# Reading an antibody interface with a bacterial ABM domain-containing protein

The target is a bacterial ABM domain-containing protein: MAYTYVWEYLVAPDKVGLFQRGYGPSGEWAELFRRAPGYLRTELHRDLSNPLRFLTVDYWQSRGDWEAFRARFSSEFEELDARGEKLTTRETEIGRFELAE

The starting binder is an antibody Fv: VH: DVQLQESGPSLVKPSQTLSLTCSVTGDKVSWYGWSWIRKFPGNRLEYMGYVSSSGSTLYNPSLKSRISITRDTSKNQYYLDLNSVTTEDTATYYCANRKLEYWGQGTLVTVSA VL: DIVLTQSPATLSVTPGNSVSLSCRASQSVDFFLHWYQQKSHESPRLLIKAVSTLMSGIPSRFSGSGSGTDFTLSINSVETEDFGMYFCQQSDDDPRTFGGGTKLEIK

The site spans a helical stretch, including acidic E78, D81 and E85 and basic K86, and a strand carrying T89, R90 and E91. A12 and K15 lie in a nearby loop.

H: and L: mark the binder's heavy and light chains, and unprefixed residues are the target's. Numbering is sequential along each chain. Every structure and outcome here is computed, and none is measured. Each mutant is built on and compared with the reference, the best design so far.

## 1. H:S52A

Does H:S52A tend to improve or spoil predicted binding? It seems to do neither, so the reference stays. In CDR-H2, the serine hydrogen-bonds to E78, which alanine only brushes. That bond appears dispensable.

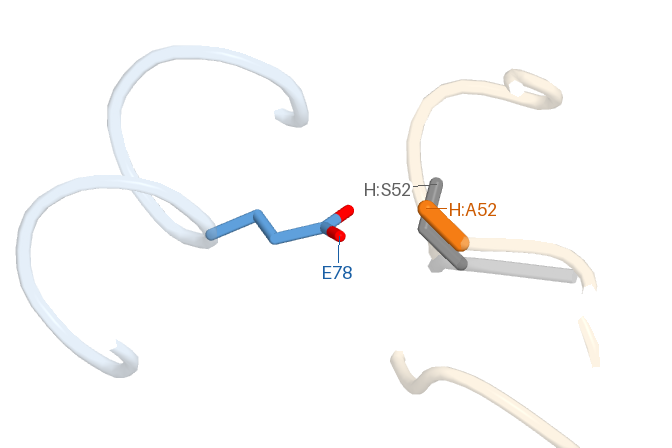
H:S52A beside E78, with the old side chain gray, the new one orange and target residues blue. Throughout, dashed lines are the polar contacts of just the one model drawn; the text goes by what most predictions agree on, which may be fewer bonds.

## 2. H:W31E and H:K99Y

What's the likely effect of H:W31E with H:K99Y? Likely a large loss in predicted binding. In the reference, H:W31 of CDR-H1 rests against W66, E67, R70 and R96, while H:K99 of CDR-H3 forms salt bridges with E85 and E91. The mutant cannot be placed reliably. Losing a broad ring, a positive charge or both may be responsible.

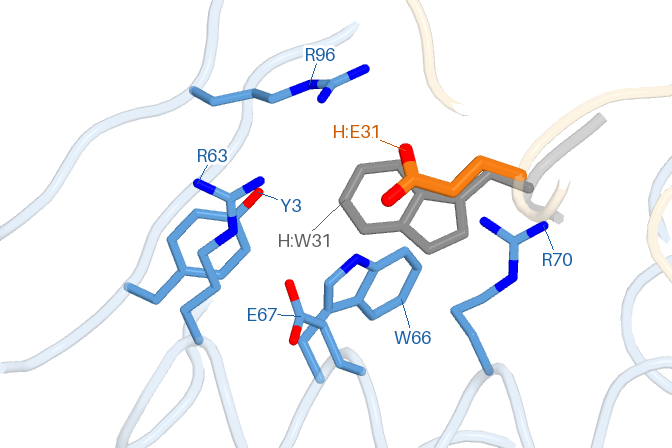
H:W31E laid onto the reference pose, near W66, E67, R70 and R96.

## 3. H:Y32R, H:S54F and L:F32E

In brief, what follows from H:Y32R, H:S54F and L:F32E? A steep predicted decline. Beforehand, H:Y32 hydrogen-bonds to R96, H:S54 hydrogen-bonds to E78, and L:F32 lies against K86. No dependable pose emerges, though arginine near R96 could be repelled and phenylalanine could crowd the helix.

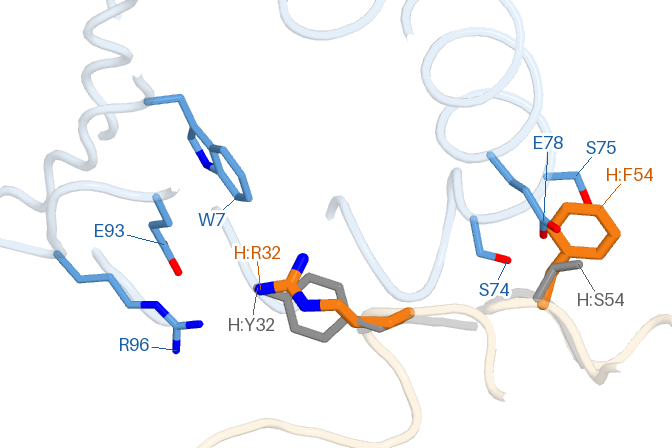
H:S54F and H:Y32R laid onto the reference pose, near S74, E78 and R96.

## 4. L:D30E

Is L:D30E expected to help or hurt binding? Apparently neither. Neither acid holds a steady target contact from this CDR-L1 position. Neighboring L:F31 gains contact with T89, but the reference stays.

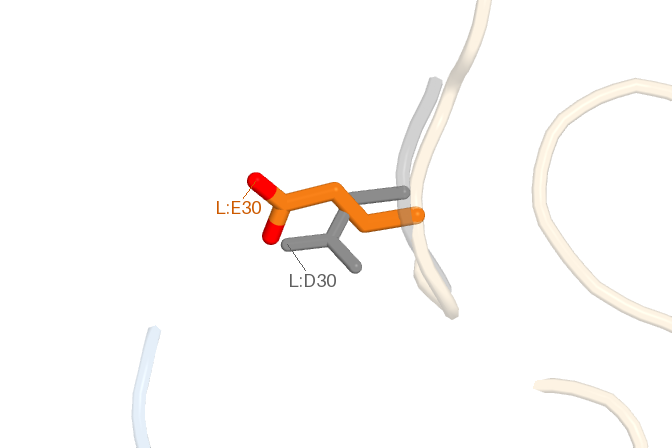
L:D30E, with no target residue close enough to draw.

## 5. H:Y32L, L:F31M and L:F32N

What are H:Y32L, L:F31M and L:F32N likely to do? They are expected to weaken binding. They remove the tyrosine bonded to R96 and the CDR-L1 rings touching A12 and K86. Lost aromatic packing is a plausible cause, but the new pose is uncertain and no single swap can be blamed.

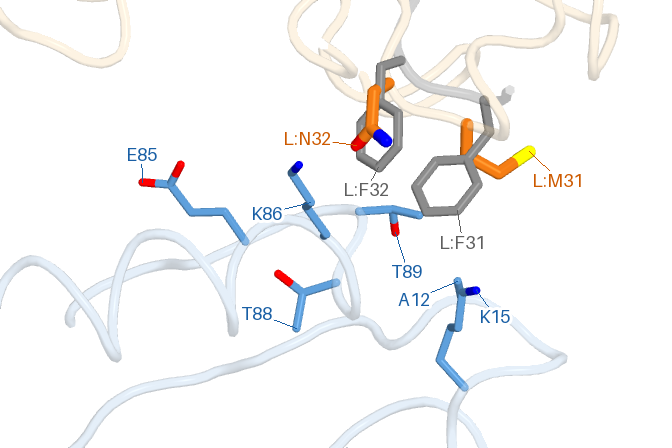
L:F31M and L:F32N near A12, K86 and T89.

## 6. H:S52M and H:S54T

Which word describes the predicted effect of H:S52M with H:S54T? Decline. Both serines hydrogen-bond to E78, and H:S54 also touches S74. The mutant has no trustworthy pose. Since alanine is tolerated at H:52, added bulk or the change at H:54 seems a likelier cause than losing the H:S52 hydroxyl.

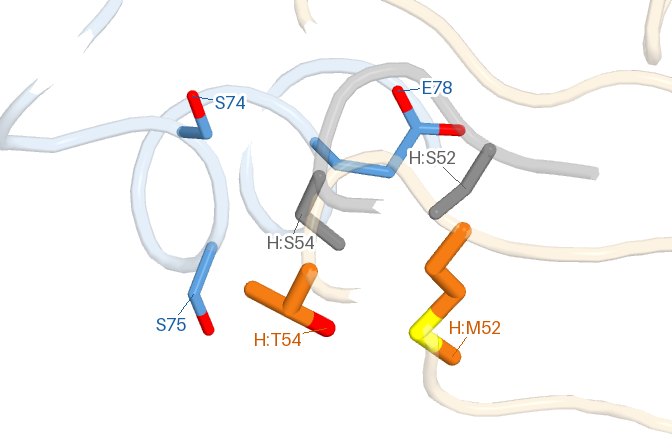
H:S54T and H:S52M near S74, S75 and E78.

## 7. H:Y32N, H:S53A and L:T53S

Do H:Y32N, H:S53A and L:T53S tend to improve or spoil modelled binding? They tend to improve it, and this mutant becomes the reference.

H:S53 only grazes the helix, whereas H:A53 settles against S74 and E78, with a backbone hydrogen bond to E78. H:R98 gains a salt bridge to E78 too. In CDR-L2, L:S53 trades threonine's hydrogen bond and packing at T89 for contact with R90.

H:N32 gives up tyrosine's bond to R96 and just skims R70 and E78. H:D27 loses its R96 salt bridge, and H:W31 its backbone bond to R70. A closer fit around E78 may outweigh these losses, though the swaps' shares cannot be separated.

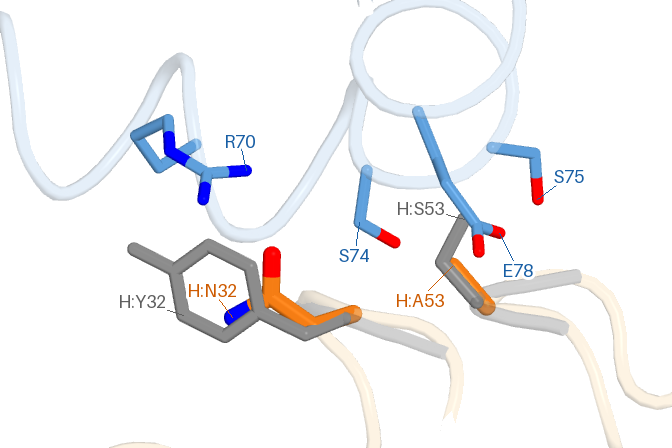
H:S53A and H:Y32N near R70, S74 and E78, with the old binder laid onto the new pose.

## 8. L:F32L

What's the likely effect of L:F32L? Likely a gain in predicted binding, and the swap joins the reference. Leucine keeps phenylalanine's contact with K86, while neighboring L:F31 gains packing against K86 and L87. The smaller hydrophobic side chain may give that ring room to settle.

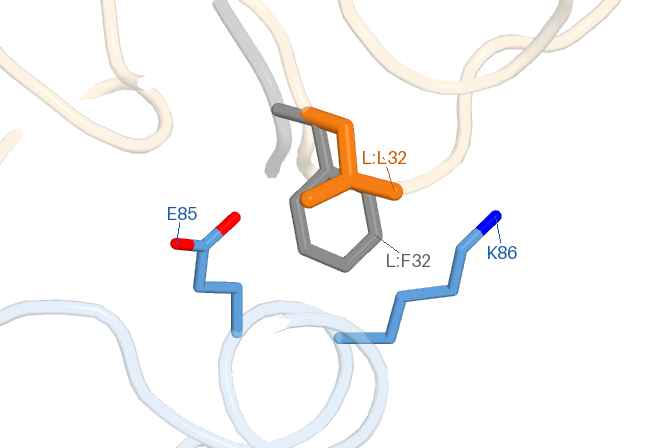
L:F32L beside E85 and K86.

## 9. L:D30E

What change in binding is predicted for L:D30E on this reference? None. Both acids only graze K15, so the extra length seems to offer nothing, and aspartate stays.

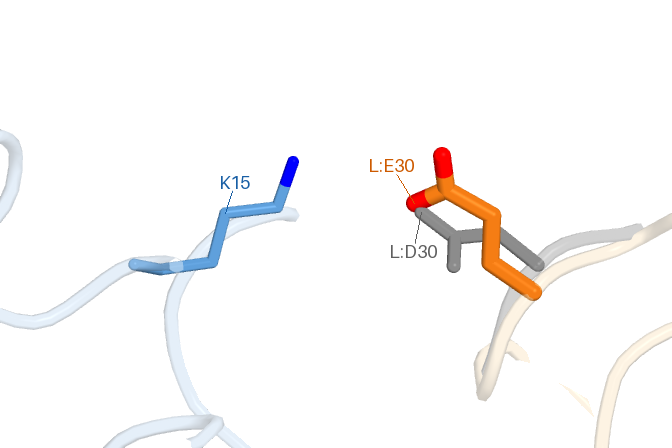
L:D30E near K15.

## 10. L:F31G, L:S56G and L:D92G

Should we expect L:F31G, L:S56G and L:D92G to strengthen or weaken binding? They are predicted to weaken it greatly. Glycine loses L:F31's packing against A12, K86, L87 and T89. In CDR-L3, L:D92's backbone bond to K86 disappears, while L:G56 merely brushes R90, where serine has no steady contact.

L:L32 also leaves K86, and H:G33 loses its backbone bond to E78. Stripping the patch around K86 probably outweighs gains elsewhere, such as a salt bridge from H:K99 to E91.

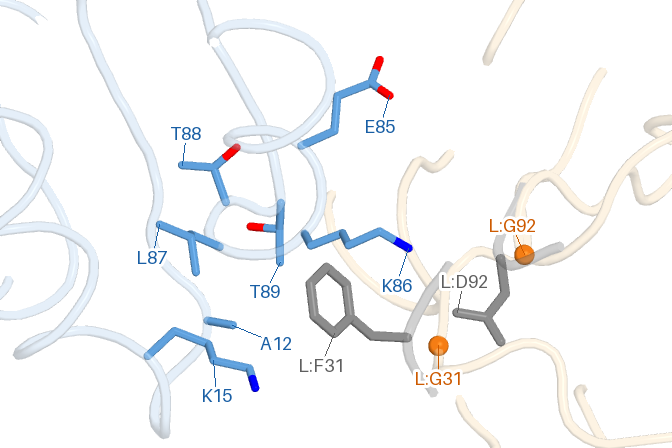
L:F31G and L:D92G near A12, K86, L87 and T89.

## 11. H:A53I and L:S91Y

What will H:A53I with L:S91Y probably do? The pair is predicted to reduce binding. Isoleucine keeps alanine's contacts and adds F77, and tyrosine lies against E85 where serine only skims K86. However, H:G33 loses its bond to E78, and H:R98 and H:K99 lose packing against A82 and E85, respectively. The added bulk may displace more useful contacts.

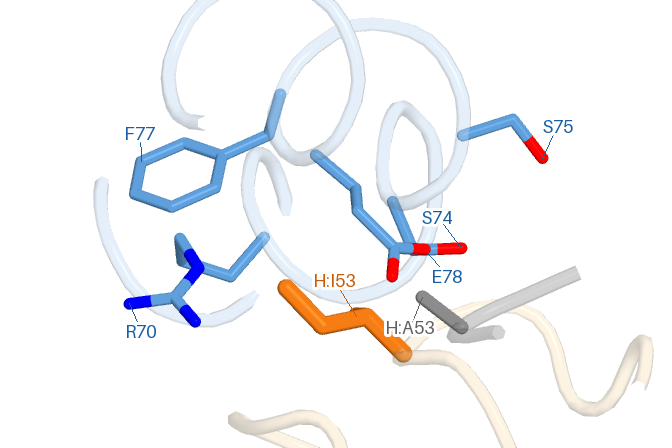
H:A53I near S74, F77 and E78.

## 12. H:S54D, H:R98Y and L:S53H

How would you sum up H:S54D, H:R98Y and L:S53H? A sharp decline in predicted binding. Tyrosine keeps H:R98's contact with A82 but loses its salt bridges to E78, D81 and E85. H:D54 sits closer against S75, and L:H53 trades a bond to the T89 backbone for contact with R90. Removing a positive charge and adding a negative one near an acidic helix probably both count against it.

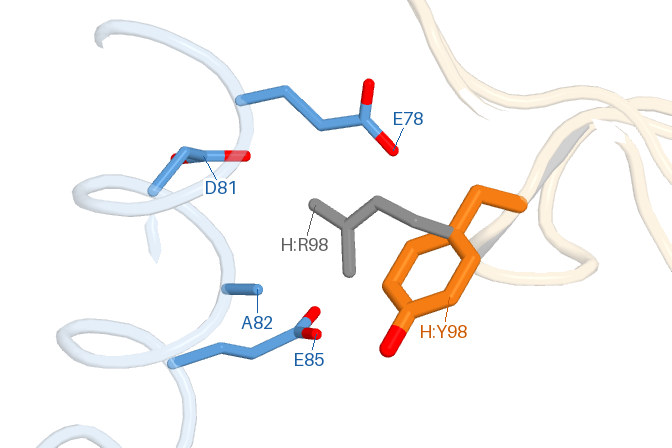
H:R98Y near E78, D81, A82 and E85.

## 13. L:L54I

Does L:L54I tend to raise or lower computed binding? It seems to do neither, so leucine stays. This CDR-L2 position goes from a glancing contact with R90 to a backbone hydrogen bond, which needs no particular side chain.

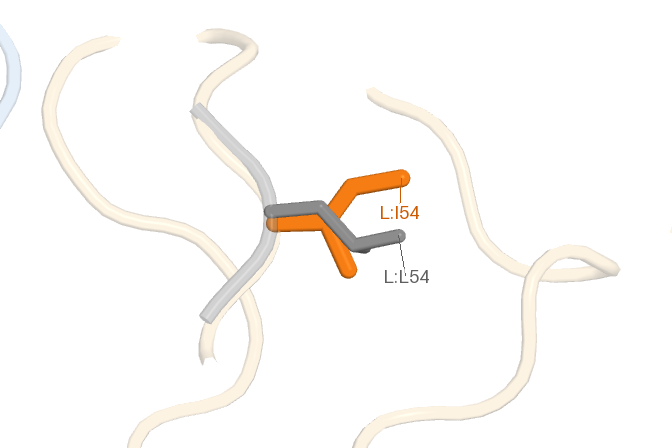
L:L54I, with no target residue close enough to draw.

## 14. L:F31W

What's the likely effect of L:F31W? Likely a large loss in modelled binding. Phenylalanine nestles among A12, K86, L87 and T89, whereas tryptophan only brushes D14. A new backbone bond from H:S30 to S74 does not compensate. The larger ring apparently cannot use the same niche.

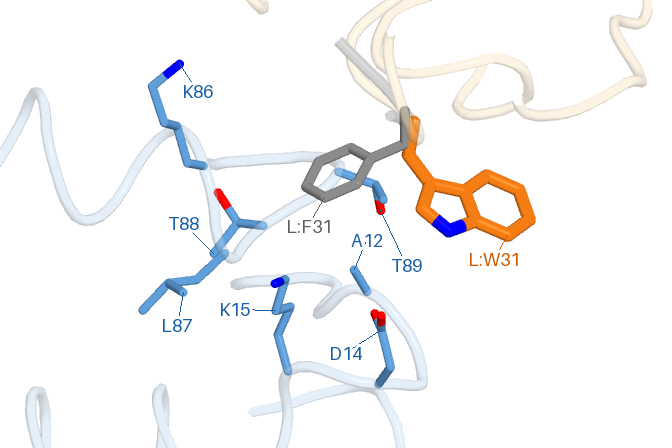
L:F31W near A12, D14, K86, L87 and T89.

## 15. H:S52A and L:V29I

Which word fits the predicted effect of H:S52A with L:V29I? Improvement, and both enter the reference. H:52 only grazes E78 before and after, and L:29 in CDR-L1 has no steady target contact either way. Elsewhere, H:R98 gains packing against E78 and L:D30 forms a salt bridge with K15.

The benefit therefore looks indirect. H:S52A alone is neutral in mutant 1, but that background differs, so L:V29I cannot take sole credit.

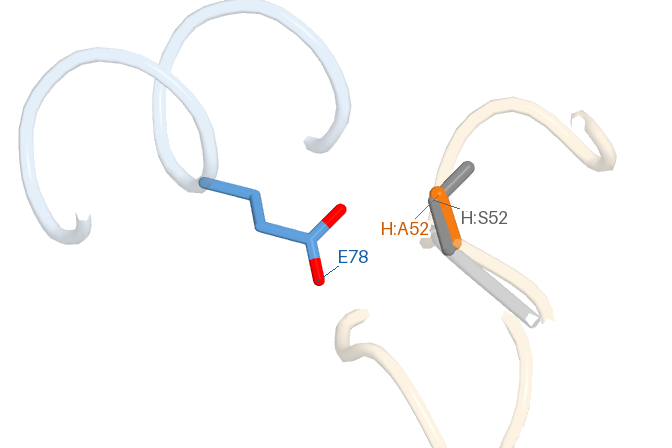
H:S52A beside E78.

## 16. L:D92E

Is L:D92E predicted to improve or spoil binding? Seemingly neither, so aspartate stays. Both residues make a backbone hydrogen bond to K86, which may explain why the extra length matters little.

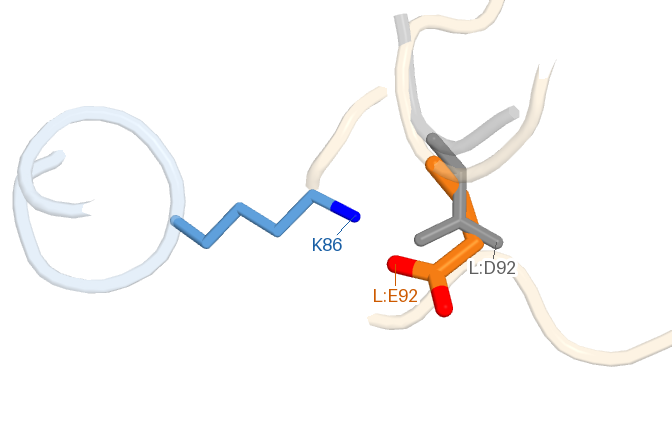
L:D92E beside K86.

## 17. H:S30T, H:W31Y and H:S54Y

What's the likely result of H:S30T, H:W31Y and H:S54Y? Likely a large drop in predicted binding. H:W31 lies against W66, R70 and A71, with a backbone bond to R70, but tyrosine scarcely reaches E67 and R70. H:T30 loses a faint contact with S74, and H:Y54 grazes S74 instead of S75 and E78.

H:G33 and H:A53 both lose their backbone bonds to E78. A smaller ring at H:31 and a bulkier residue at H:54 may together unseat these loops.

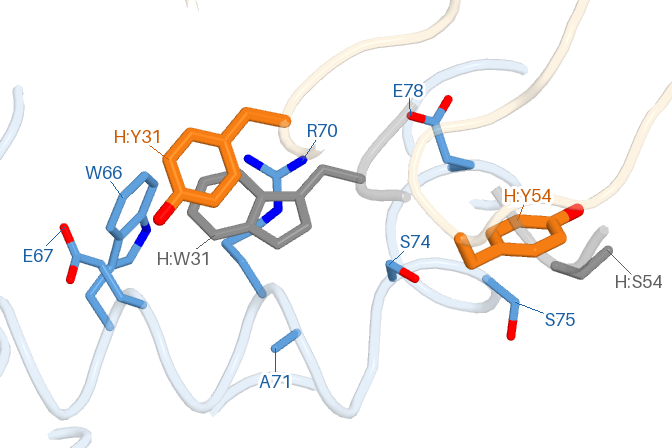
H:W31Y and H:S54Y near W66, R70, A71, S74 and E78.

## What this target wants

The best design is mutant 15, carrying H:Y32N, H:S52A, H:S53A, L:V29I, L:F32L and L:T53S. It is predicted to bind far better than the start, and its interface is modelled with confidence.

Its sequence is: VH: DVQLQESGPSLVKPSQTLSLTCSVTGDKVSWNGWSWIRKFPGNRLEYMGYVAASGSTLYNPSLKSRISITRDTSKNQYYLDLNSVTTEDTATYYCANRKLEYWGQGTLVTVSA VL: DIVLTQSPATLSVTPGNSVSLSCRASQSIDFLLHWYQQKSHESPRLLIKAVSSLMSGIPSRFSGSGSGTDFTLSINSVETEDFGMYFCQQSDDDPRTFGGGTKLEIK

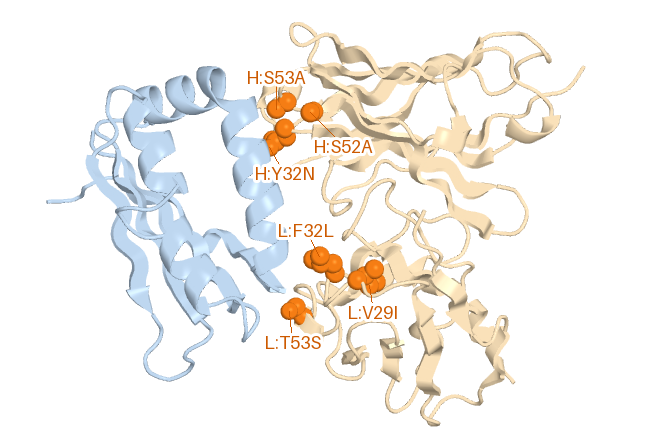
The final complex, with the target pale blue, the binder pale orange and side chains that differ from the start as orange spheres.

The predictions favor positive charge facing the acidic helix: H:R98 pairs with E78, D81 and E85, and H:K99 with D81 and E85. They also favor small residues around E78, where H:A52 sits close by and H:G33 and H:A53 make backbone hydrogen bonds. A broad tryptophan at H:31 covers W66, R70 and A71.

On the light chain, they favor phenylalanine at L:31 against A12, K86, L87 and T89, with leucine beside it at L:32. L:D30 and framework L:K49 complement K15 and E91, respectively. Small L:A50 and L:S53 lie along the strand, and either acid at L:92 keeps the backbone bond to K86.

The clearest thing to avoid is tryptophan at L:31. With less certainty, because those swaps come in groups, the predictions also disfavor removing the L:31 ring, replacing H:W31, neutralizing H:R98 or H:K99, and adding bulk at H:52 through H:54.